The target is an antibiotic biosynthesis monooxygenase from Hyphomonadaceae, or possibly one domain of it. The site spans helices, strands and loops, mixing charged side chains with aromatic and other nonpolar ones. The binder is a nanobody of 113 residues.

Target sequence: MFTVIYRWKLKTGQEEAFRGRWAEATRMIRSRCGSYGSSLFYEADNIWCAIACWPSSEARDDCTREDPVPEKVWEKMRACVEERLPARELTLDTYLWSGEIRENPEASR

Starting binder: QVQLQESGGGLVQPGGSLRLSCAASGTFTSESPEGWYRQAPGKERELVASISSKGNSRYAESVEGRFTISRDNVKNTLYLQMNSLKPEDTAMYYCRDRDFFSWGQGTQVTVSS

Here is the predicted structure of the unmutated complex.
């Protein structure tokens, strides 16, 4: 499993718009590129973090090349960002997650 | 923040050559510049060439055999060597970053006699 950690500092007041555009882009990527999906986290100081999981780095690279997300979605997402922070690329070594962790379908944040 | 700066465009005669550069600056941790794209007036932006995180290259059919993409991971710079240029290659050329799909300001390539 290949994992990318993204971090952004958002413009004050743009958090809901970012969340919406990020979710829109993430759903398209998952359905069209076969990613395992992503979770969005709040870190601190209006820094938000996403953890995206892929079957392989090749799957991510192929998706980047094909780019299934409309430019307008990217444009609106970028407009919410004050500063993009460095991404980190990780390869899964050990998996010890509980099988009890479940997504809440209500999607509240 | 990652910033992308394209350079190397200009006016050239048909059959000529140009080398484009895309320098990435700011904070980043991956092979951030991933590809070259172009936009002619009144047309949509189209892929010209891309390079994977492992260094594998892909090309639009219209440029295959004439253009070569390469990346210097130490300098975080993406290059496009354009040979045998044709009038139809006239466009604004952009590079794009891998992780957030940001664009540079572009560099104009004009191929005319």
């Amino acid at each position: 499993m290949f994992t990318v950690i993204y971090r952004w500092k958002l413009k004050t007041g743009q958090e809901e718009a970012f969340r919406g555009r990020w979710a829109e882009a993430t759903r398209m990527i998952r359905s069209r590129c076969g990613s395992y999906g992503s979770s969005l986290f709040y870190e601190a100081d209006n820094i938000w973090c996403a953890i995206a999981c892929w079957p392989s780095s090749e799957a991510r690279d192929d998706c980047t090349r094909e780019d299934p997300v409309p430019e307008k979605v990217w444009e609106k997402m970028r407009a919410c960002v004050e500063e993009r922070l460095p991404a980190r690329e990780l390869t899964l070594d050990t998996y010890l997650w509980s099988g009890e962790i479940r997504e809440n379908p209500e999607a509240s944040r | 923040q990652v910033q992308l700066q394209e350079s190397g465009g200009g006016l050239v005669q048909p059959g000529g050559s140009l080398r484009l550069s895309c320098a990435a600056s700011g904070t980043f941790t991956s092979e951030s510049p991933e590809g070259w794209y172009r936009q002619a007036p009144g047309k949509e932006r189209e892929l010209v060439a891309s390079i994977s995180s492992k260094g594998n290259s892909r090309y639009a059919e219209s440029v295959e055999g004439r253009f070569t993409i390469s990346r210097d991971n130490v300098k975080n710079t993406l290059y496009l060597q354009m040979n045998s240029l044709k009038p139809e290659d006239t466009a604004m050329y952009y590079c794009r970053d891998r992780d957030f799909f940001s664009w540079g300001q572009g560099t104009q390539v004009t191929v005319s006699s």

Every structure and every verdict on binding here is computed, not measured. Numbering runs sequentially along each chain, not by an antibody scheme. Each design is made from, and compared with, the best so far, called the working design.

Does R58Y, in the binder's CDR2 loop, impair binding to the target? No, it improves predicted binding, and this becomes the working design. The starting binder has no reliable placement, whereas now its Tyr58 rests against target Arg65. Trading a positive charge for a ring that can lie along an arginine plausibly turns repulsion into attraction.

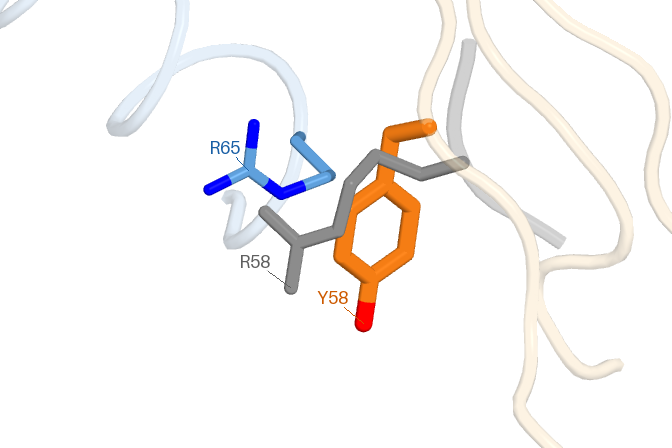
R58Y is shown with the old side chain in gray, the new in orange and target Arg65 in blue. The close-ups each come from a single predicted structure, whose polar contacts are dashed; a bond that most other predictions lack is treated as absent in the text.

Would S52R/Y58A/D99S/F101I make the binder hold on more firmly? No, far less firmly in the prediction, which finds no dependable fit. In the working design, binder Ser52 touches target Asp61, Tyr58 meets target Arg65, Asp99 meets target Tyr6, and Phe101 lies against target Thr64, Asp67 and Trp74. With all four changed, no single replacement can be blamed.

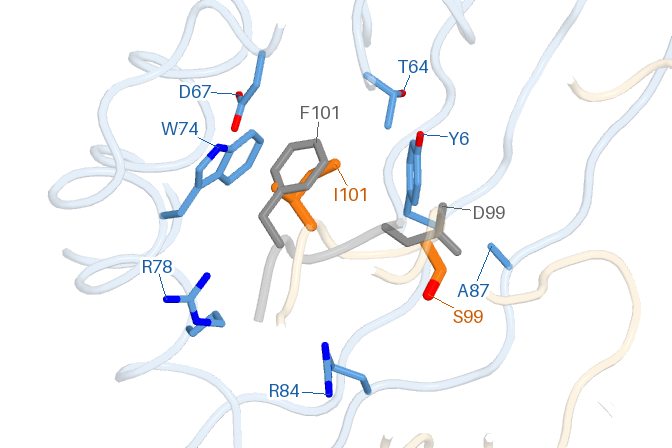
F101I and D99S appear with target residues including Tyr6, Asp67 and Trp74.

Is S53Q, in CDR2, likely to harm binding? Yes, it is predicted to be harmful. Binder Ser53 hydrogen-bonds to target Arg60 and Asp61, and with glutamine the placement becomes uncertain. The longer side chain may overshoot partners that a short hydroxyl reaches.

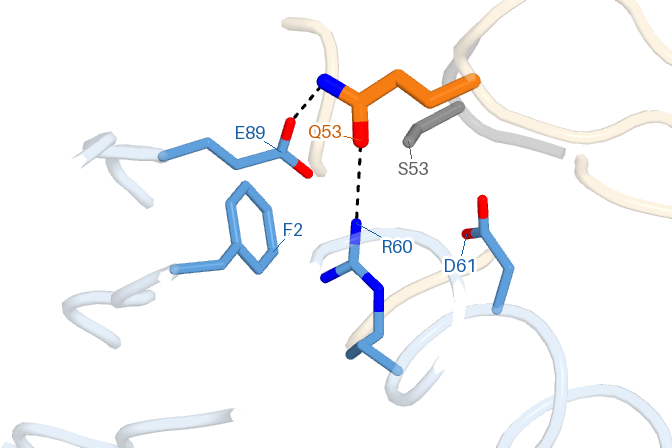
S53Q is drawn with target Phe2, Arg60, Asp61 and Glu89.

Does F101E, in CDR3, impair binding? Yes, predicted binding is severely impaired, and no convincing complex emerges. Glutamate removes the ring that lies against target Trp74 and would put a negative charge beside target Asp67, a likely source of repulsion.

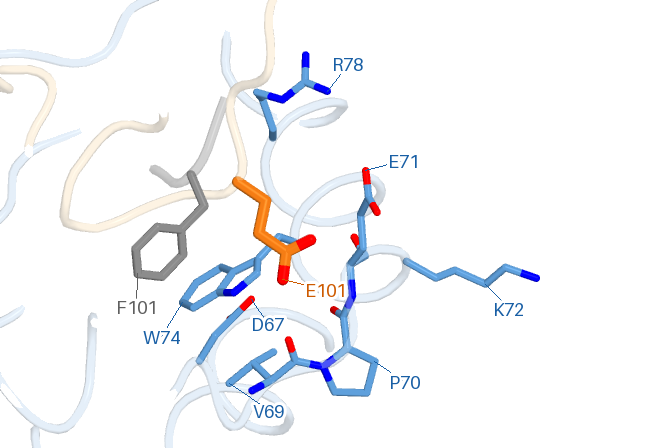
F101E appears with target residues including Asp67, Glu71 and Trp74.

With F100Y in CDR3, would the binder grip more firmly? No, the predicted grip is about as before, so phenylalanine stays. Binder Phe100 nestles among target Trp8, Met77, Arg78, Val81 and Arg84. Tyrosine keeps Trp8 and Arg84, reaches target Tyr6 and Ala87, and hydrogen-bonds to the target backbone at Arg7 and Leu85. Gains and losses seem to cancel.

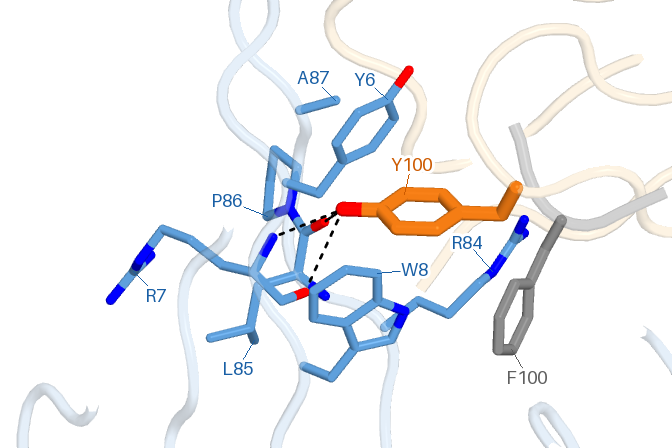
F100Y is shown with target residues including Tyr6, Trp8, Arg84 and Leu85.

Is T27S/S53P/D97Y/F100L likely to be harmful? Yes, very harmful by prediction, leaving no trustworthy placement. The replacements alter binder Thr27's contact with target Leu85 and Pro86, remove the Ser53 hydroxyl and Phe100 ring, and eliminate binder Asp97's salt bridge to target Arg84. Any of these could contribute.

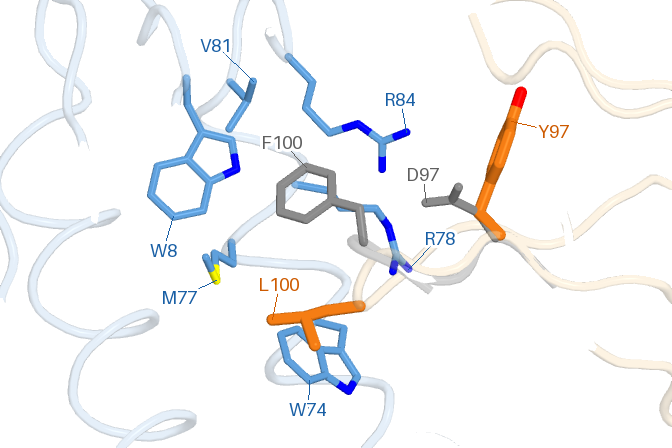
F100L and D97Y are laid onto the earlier design's pose, with target residues including Trp8, Arg78 and Arg84.

Does T29D, in CDR1, impair binding? No, predicted binding is left about intact, and the replacement is not kept. Binder Thr29 only grazes target Arg84 and Ala87, and aspartate merely brushes target Pro86, so little appears to be at stake in this arrangement.

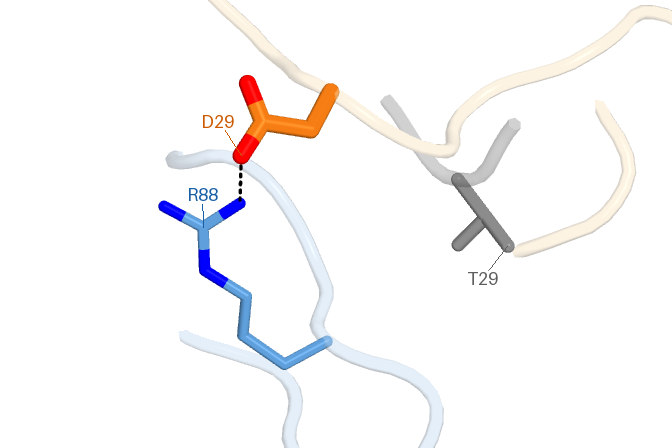
T29D appears with target Arg88, the old binder laid onto the new pose.

Would E34L/R96I/F100Y/F101Y give a firmer hold? No, the computed hold is far weaker, with no settled fit. Binder Glu34 normally touches target Thr64, and binder Arg96 forms a salt bridge with target Asp67 that isoleucine cannot make. F100Y is neutral alone, which casts suspicion on the other replacements or on the combination.

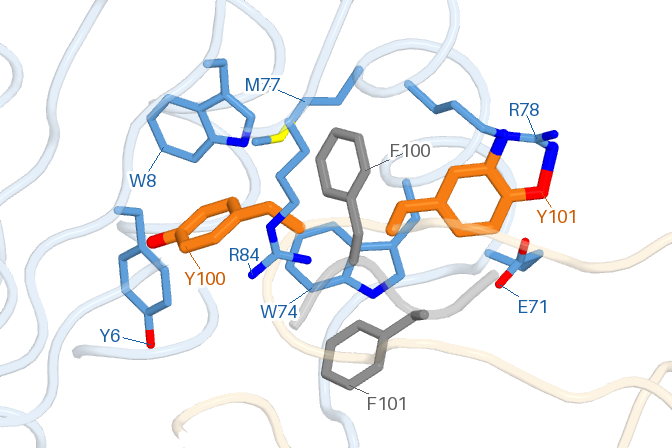
F100Y and F101Y are drawn with target residues including Trp8, Trp74 and Arg78.

Is S52T/R98T/F100V/S102D likely to hurt? Yes, predicted binding suffers greatly, and the binder's position becomes unclear. Threonine cannot reproduce binder Arg98's salt bridge to target Asp61, and valine offers less surface than binder Phe100. These are plausible causes, but they cannot be separated from the two serine replacements.

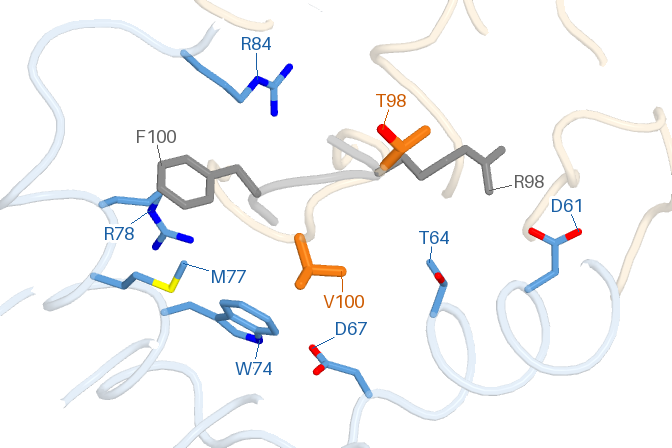
F100V and R98T are laid onto the earlier design's pose, with target residues including Asp61, Thr64 and Arg78.

Does F100D impair binding? No, predicted binding is essentially unchanged, and the working design stands. Aspartate gives up the ring's contacts with target Trp8, Met77 and Val81, but keeps the backbone hydrogen bond to target Arg78 and adds a salt bridge to target Arg84. Because arginines border this nonpolar patch, charge pairing may make up for lost packing.

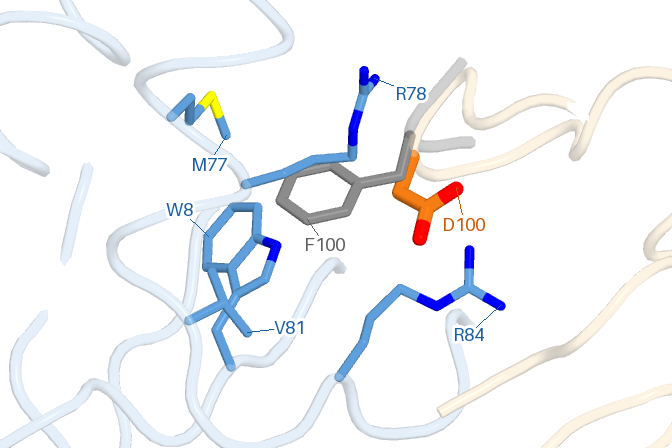
F100D is shown with target Trp8, Met77, Arg78, Val81 and Arg84.

Would the binder cling more tightly with T27D/Y58K/R96Y/F101Y? No, it is expected to cling far less tightly, and it cannot be placed reliably. Lysine returns a positive charge to the position facing target Arg65, while binder Arg96's bridge to target Asp67 is removed. Both look unfavorable, though neither is isolated here.

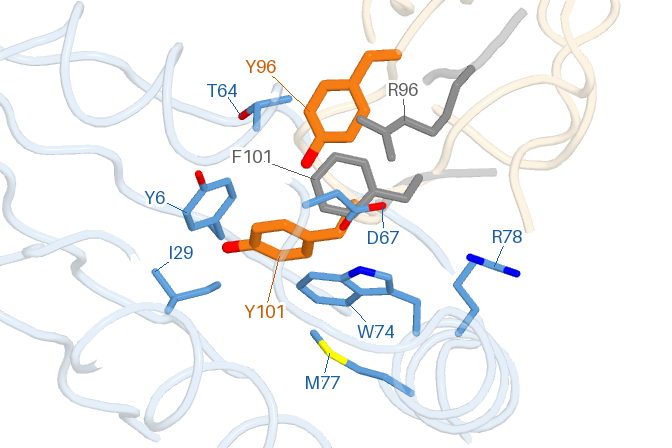
F101Y and R96Y appear with target residues including Thr64, Asp67 and Trp74.

Is F101R likely to be harmful? No, it is predicted to be beneficial, and it enters the working design. Like phenylalanine, binder Arg101 lies against target Trp74, but it adds a salt bridge to target Asp67 and a hydrogen bond to the backbone of target Thr64. Binder Arg96 also gains a bridge to target Glu71. Together with F101E, this suggests that charge matters greatly here.

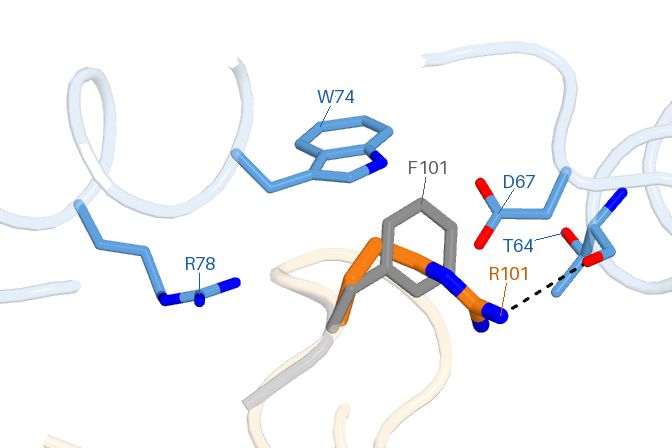
F101R is drawn with target Thr64, Asp67, Trp74 and Arg78.

Does S53T/N56R/F100W/S102E impair binding? No, it improves predicted binding, and all four replacements are carried forward. Binder Thr53 keeps serine's hydrogen bonds to target Asp61 and adds packing. Binder Trp100 reaches target Met77 as well as phenylalanine's partners, and binder Glu102 leans on target Arg78, while binder Arg56 makes no lasting contact. In CDR1, Phe28 and Thr29 newly engage target Glu89, and Thr29 bonds to target Arg60. The credit belongs to the set.

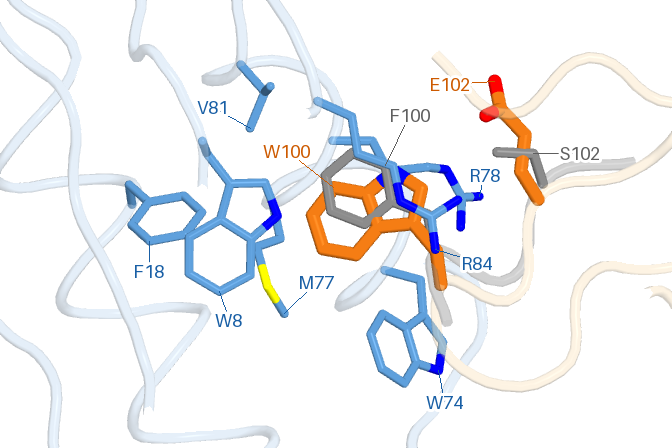
F100W and S102E are shown with target residues including Trp8, Met77, Arg78 and Arg84.

Would K54R, in CDR2, strengthen the hold? No, the modelled hold is about as firm as before, so lysine remains. Either side chain lies against target Glu58 and forms a salt bridge with it, apparently doing the same job.

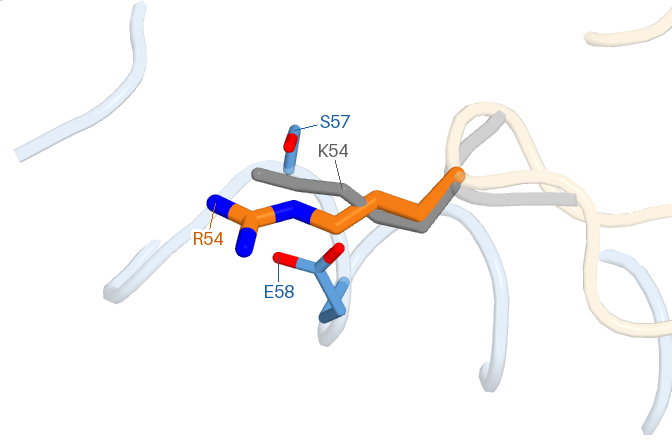
K54R appears with target Ser57 and Glu58.

Is S52M, also in CDR2, likely to do harm? Yes, predicted binding weakens. Methionine keeps serine's contact with target Asp61 and extends to target Glu58, but CDR1 loses its recently gained links to target Arg60 and Glu89. The extra bulk may nudge that neighboring loop out of place.

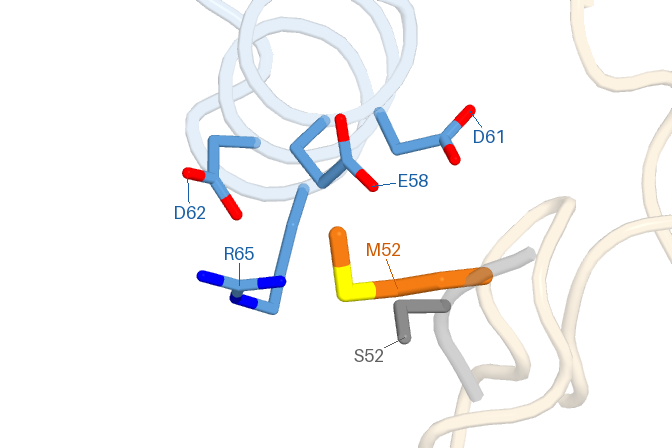
S52M is drawn with target Glu58, Asp61, Asp62 and Arg65.

Does T53F impair binding? Yes, computed binding is impaired. The ring finds target Phe2, Ser57 and Glu89, but threonine's side-chain hydrogen bond to target Asp61 disappears, as do the same CDR1 links. As with S53Q, a larger residue seems a poor substitute for a small one bearing a hydroxyl.

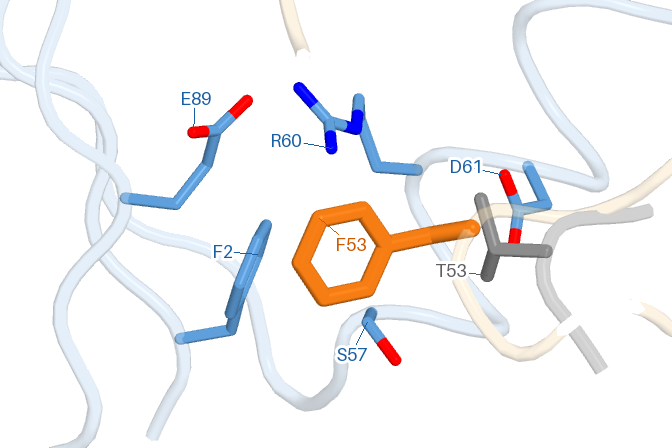
T53F is shown with target Phe2, Ser57, Arg60, Asp61 and Glu89.

With R98F in CDR3, would the binder hold more firmly? No, far less firmly, according to the prediction. Binder Arg98 sits near the like charge of target Arg60, yet forms a salt bridge with target Asp61 and a backbone hydrogen bond with target Thr64. Phenylalanine only touches Thr64, and some CDR1 contacts go too. Arginine's bonds apparently outweigh the repulsion.

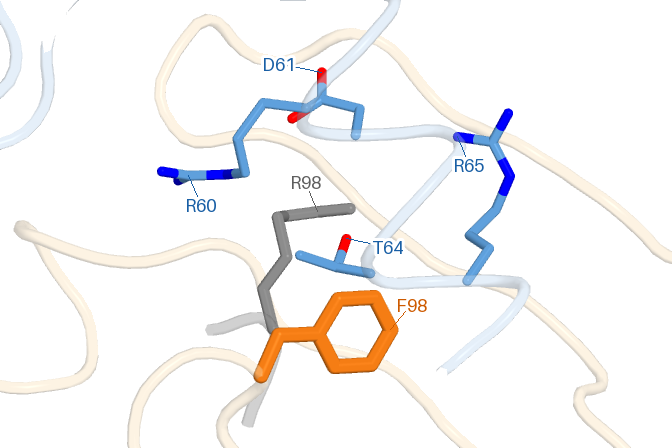
R98F appears with target Arg60, Asp61, Thr64 and Arg65.

Is F28Y, in CDR1, likely to be harmful? No, it is predicted to be neutral, and phenylalanine is retained. Both rings lie along target Ala87, Arg88 and Glu89, and the added hydroxyl finds no hydrogen-bond partner on the target.

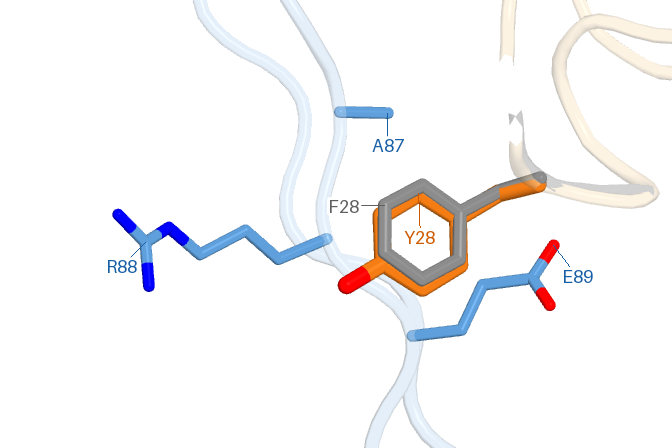
F28Y is drawn with target Ala87, Arg88 and Glu89.

Does R96N, in CDR3, impair binding? Yes, predicted binding falls sharply. Binder Arg96 forms salt bridges with target Asp67 and Glu71, whereas the shorter, uncharged asparagine keeps no stable contact. The binder shifts on the target, suggesting that this arginine anchors its orientation.

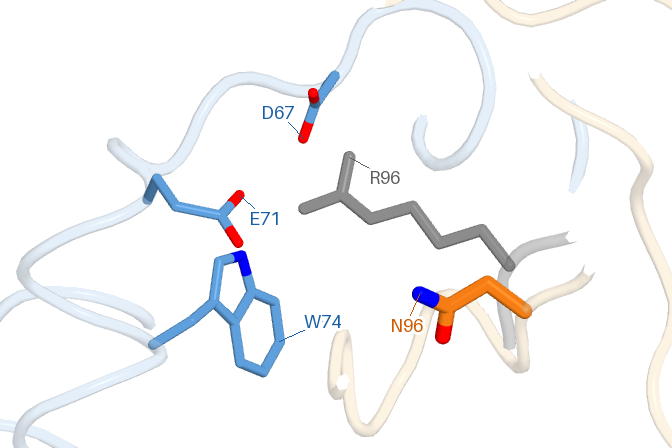
R96N is shown with target Asp67, Glu71 and Trp74.

The best design overall carries S53T/N56R/R58Y/F100W/F101R/S102E. Its predicted binding is far better than that of the starting binder, although confidence in the modelled interface is only moderate.

Final binder: QVQLQESGGGLVQPGGSLRLSCAASGTFTSESPEGWYRQAPGKERELVASISTKGRSYYAESVEGRFTISRDNVKNTLYLQMNSLKPEDTAMYYCRDRDWREWGQGTQVTVSS

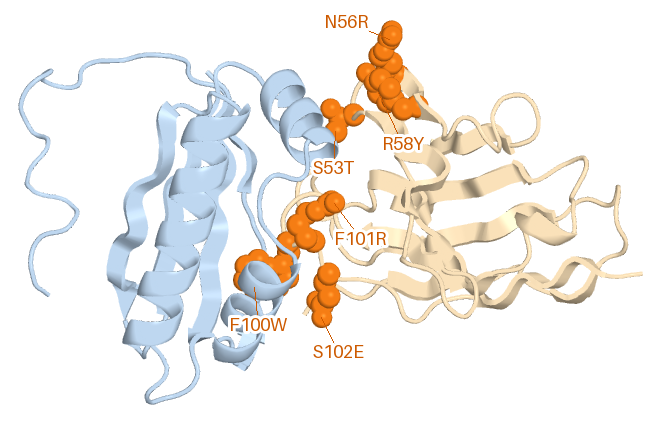
The whole final complex shows the target in pale blue, the binder in pale orange and the side chains that differ from the start as orange spheres.

Against this target, the predictions favor CDR3 arginines facing acidic residues: binder Arg96 with target Asp67 and Glu71, binder Arg98 with target Asp61, and binder Arg101 with target Asp67 and the ring of Trp74. In CDR2 they favor tyrosine at 58 against target Arg65, a small residue at 52, and serine or threonine at 53 beside target Asp61. Lysine and arginine serve equally at binder position 54, as do phenylalanine and tyrosine at 28. Binder position 100 is fairly tolerant, accepting an aromatic ring near target Trp8 or an aspartate paired with target Arg84. The binder's Trp100, Thr53, Arg56 and Glu102 are supported as an improvement only together.

The predictions argue against an acid at binder position 101, against giving up the arginines at 96 and 98, and probably against a positive charge at 58. They also disfavor bulk at 52 or 53, where new local contacts can come at the expense of CDR1's contacts with target Arg60 and Glu89.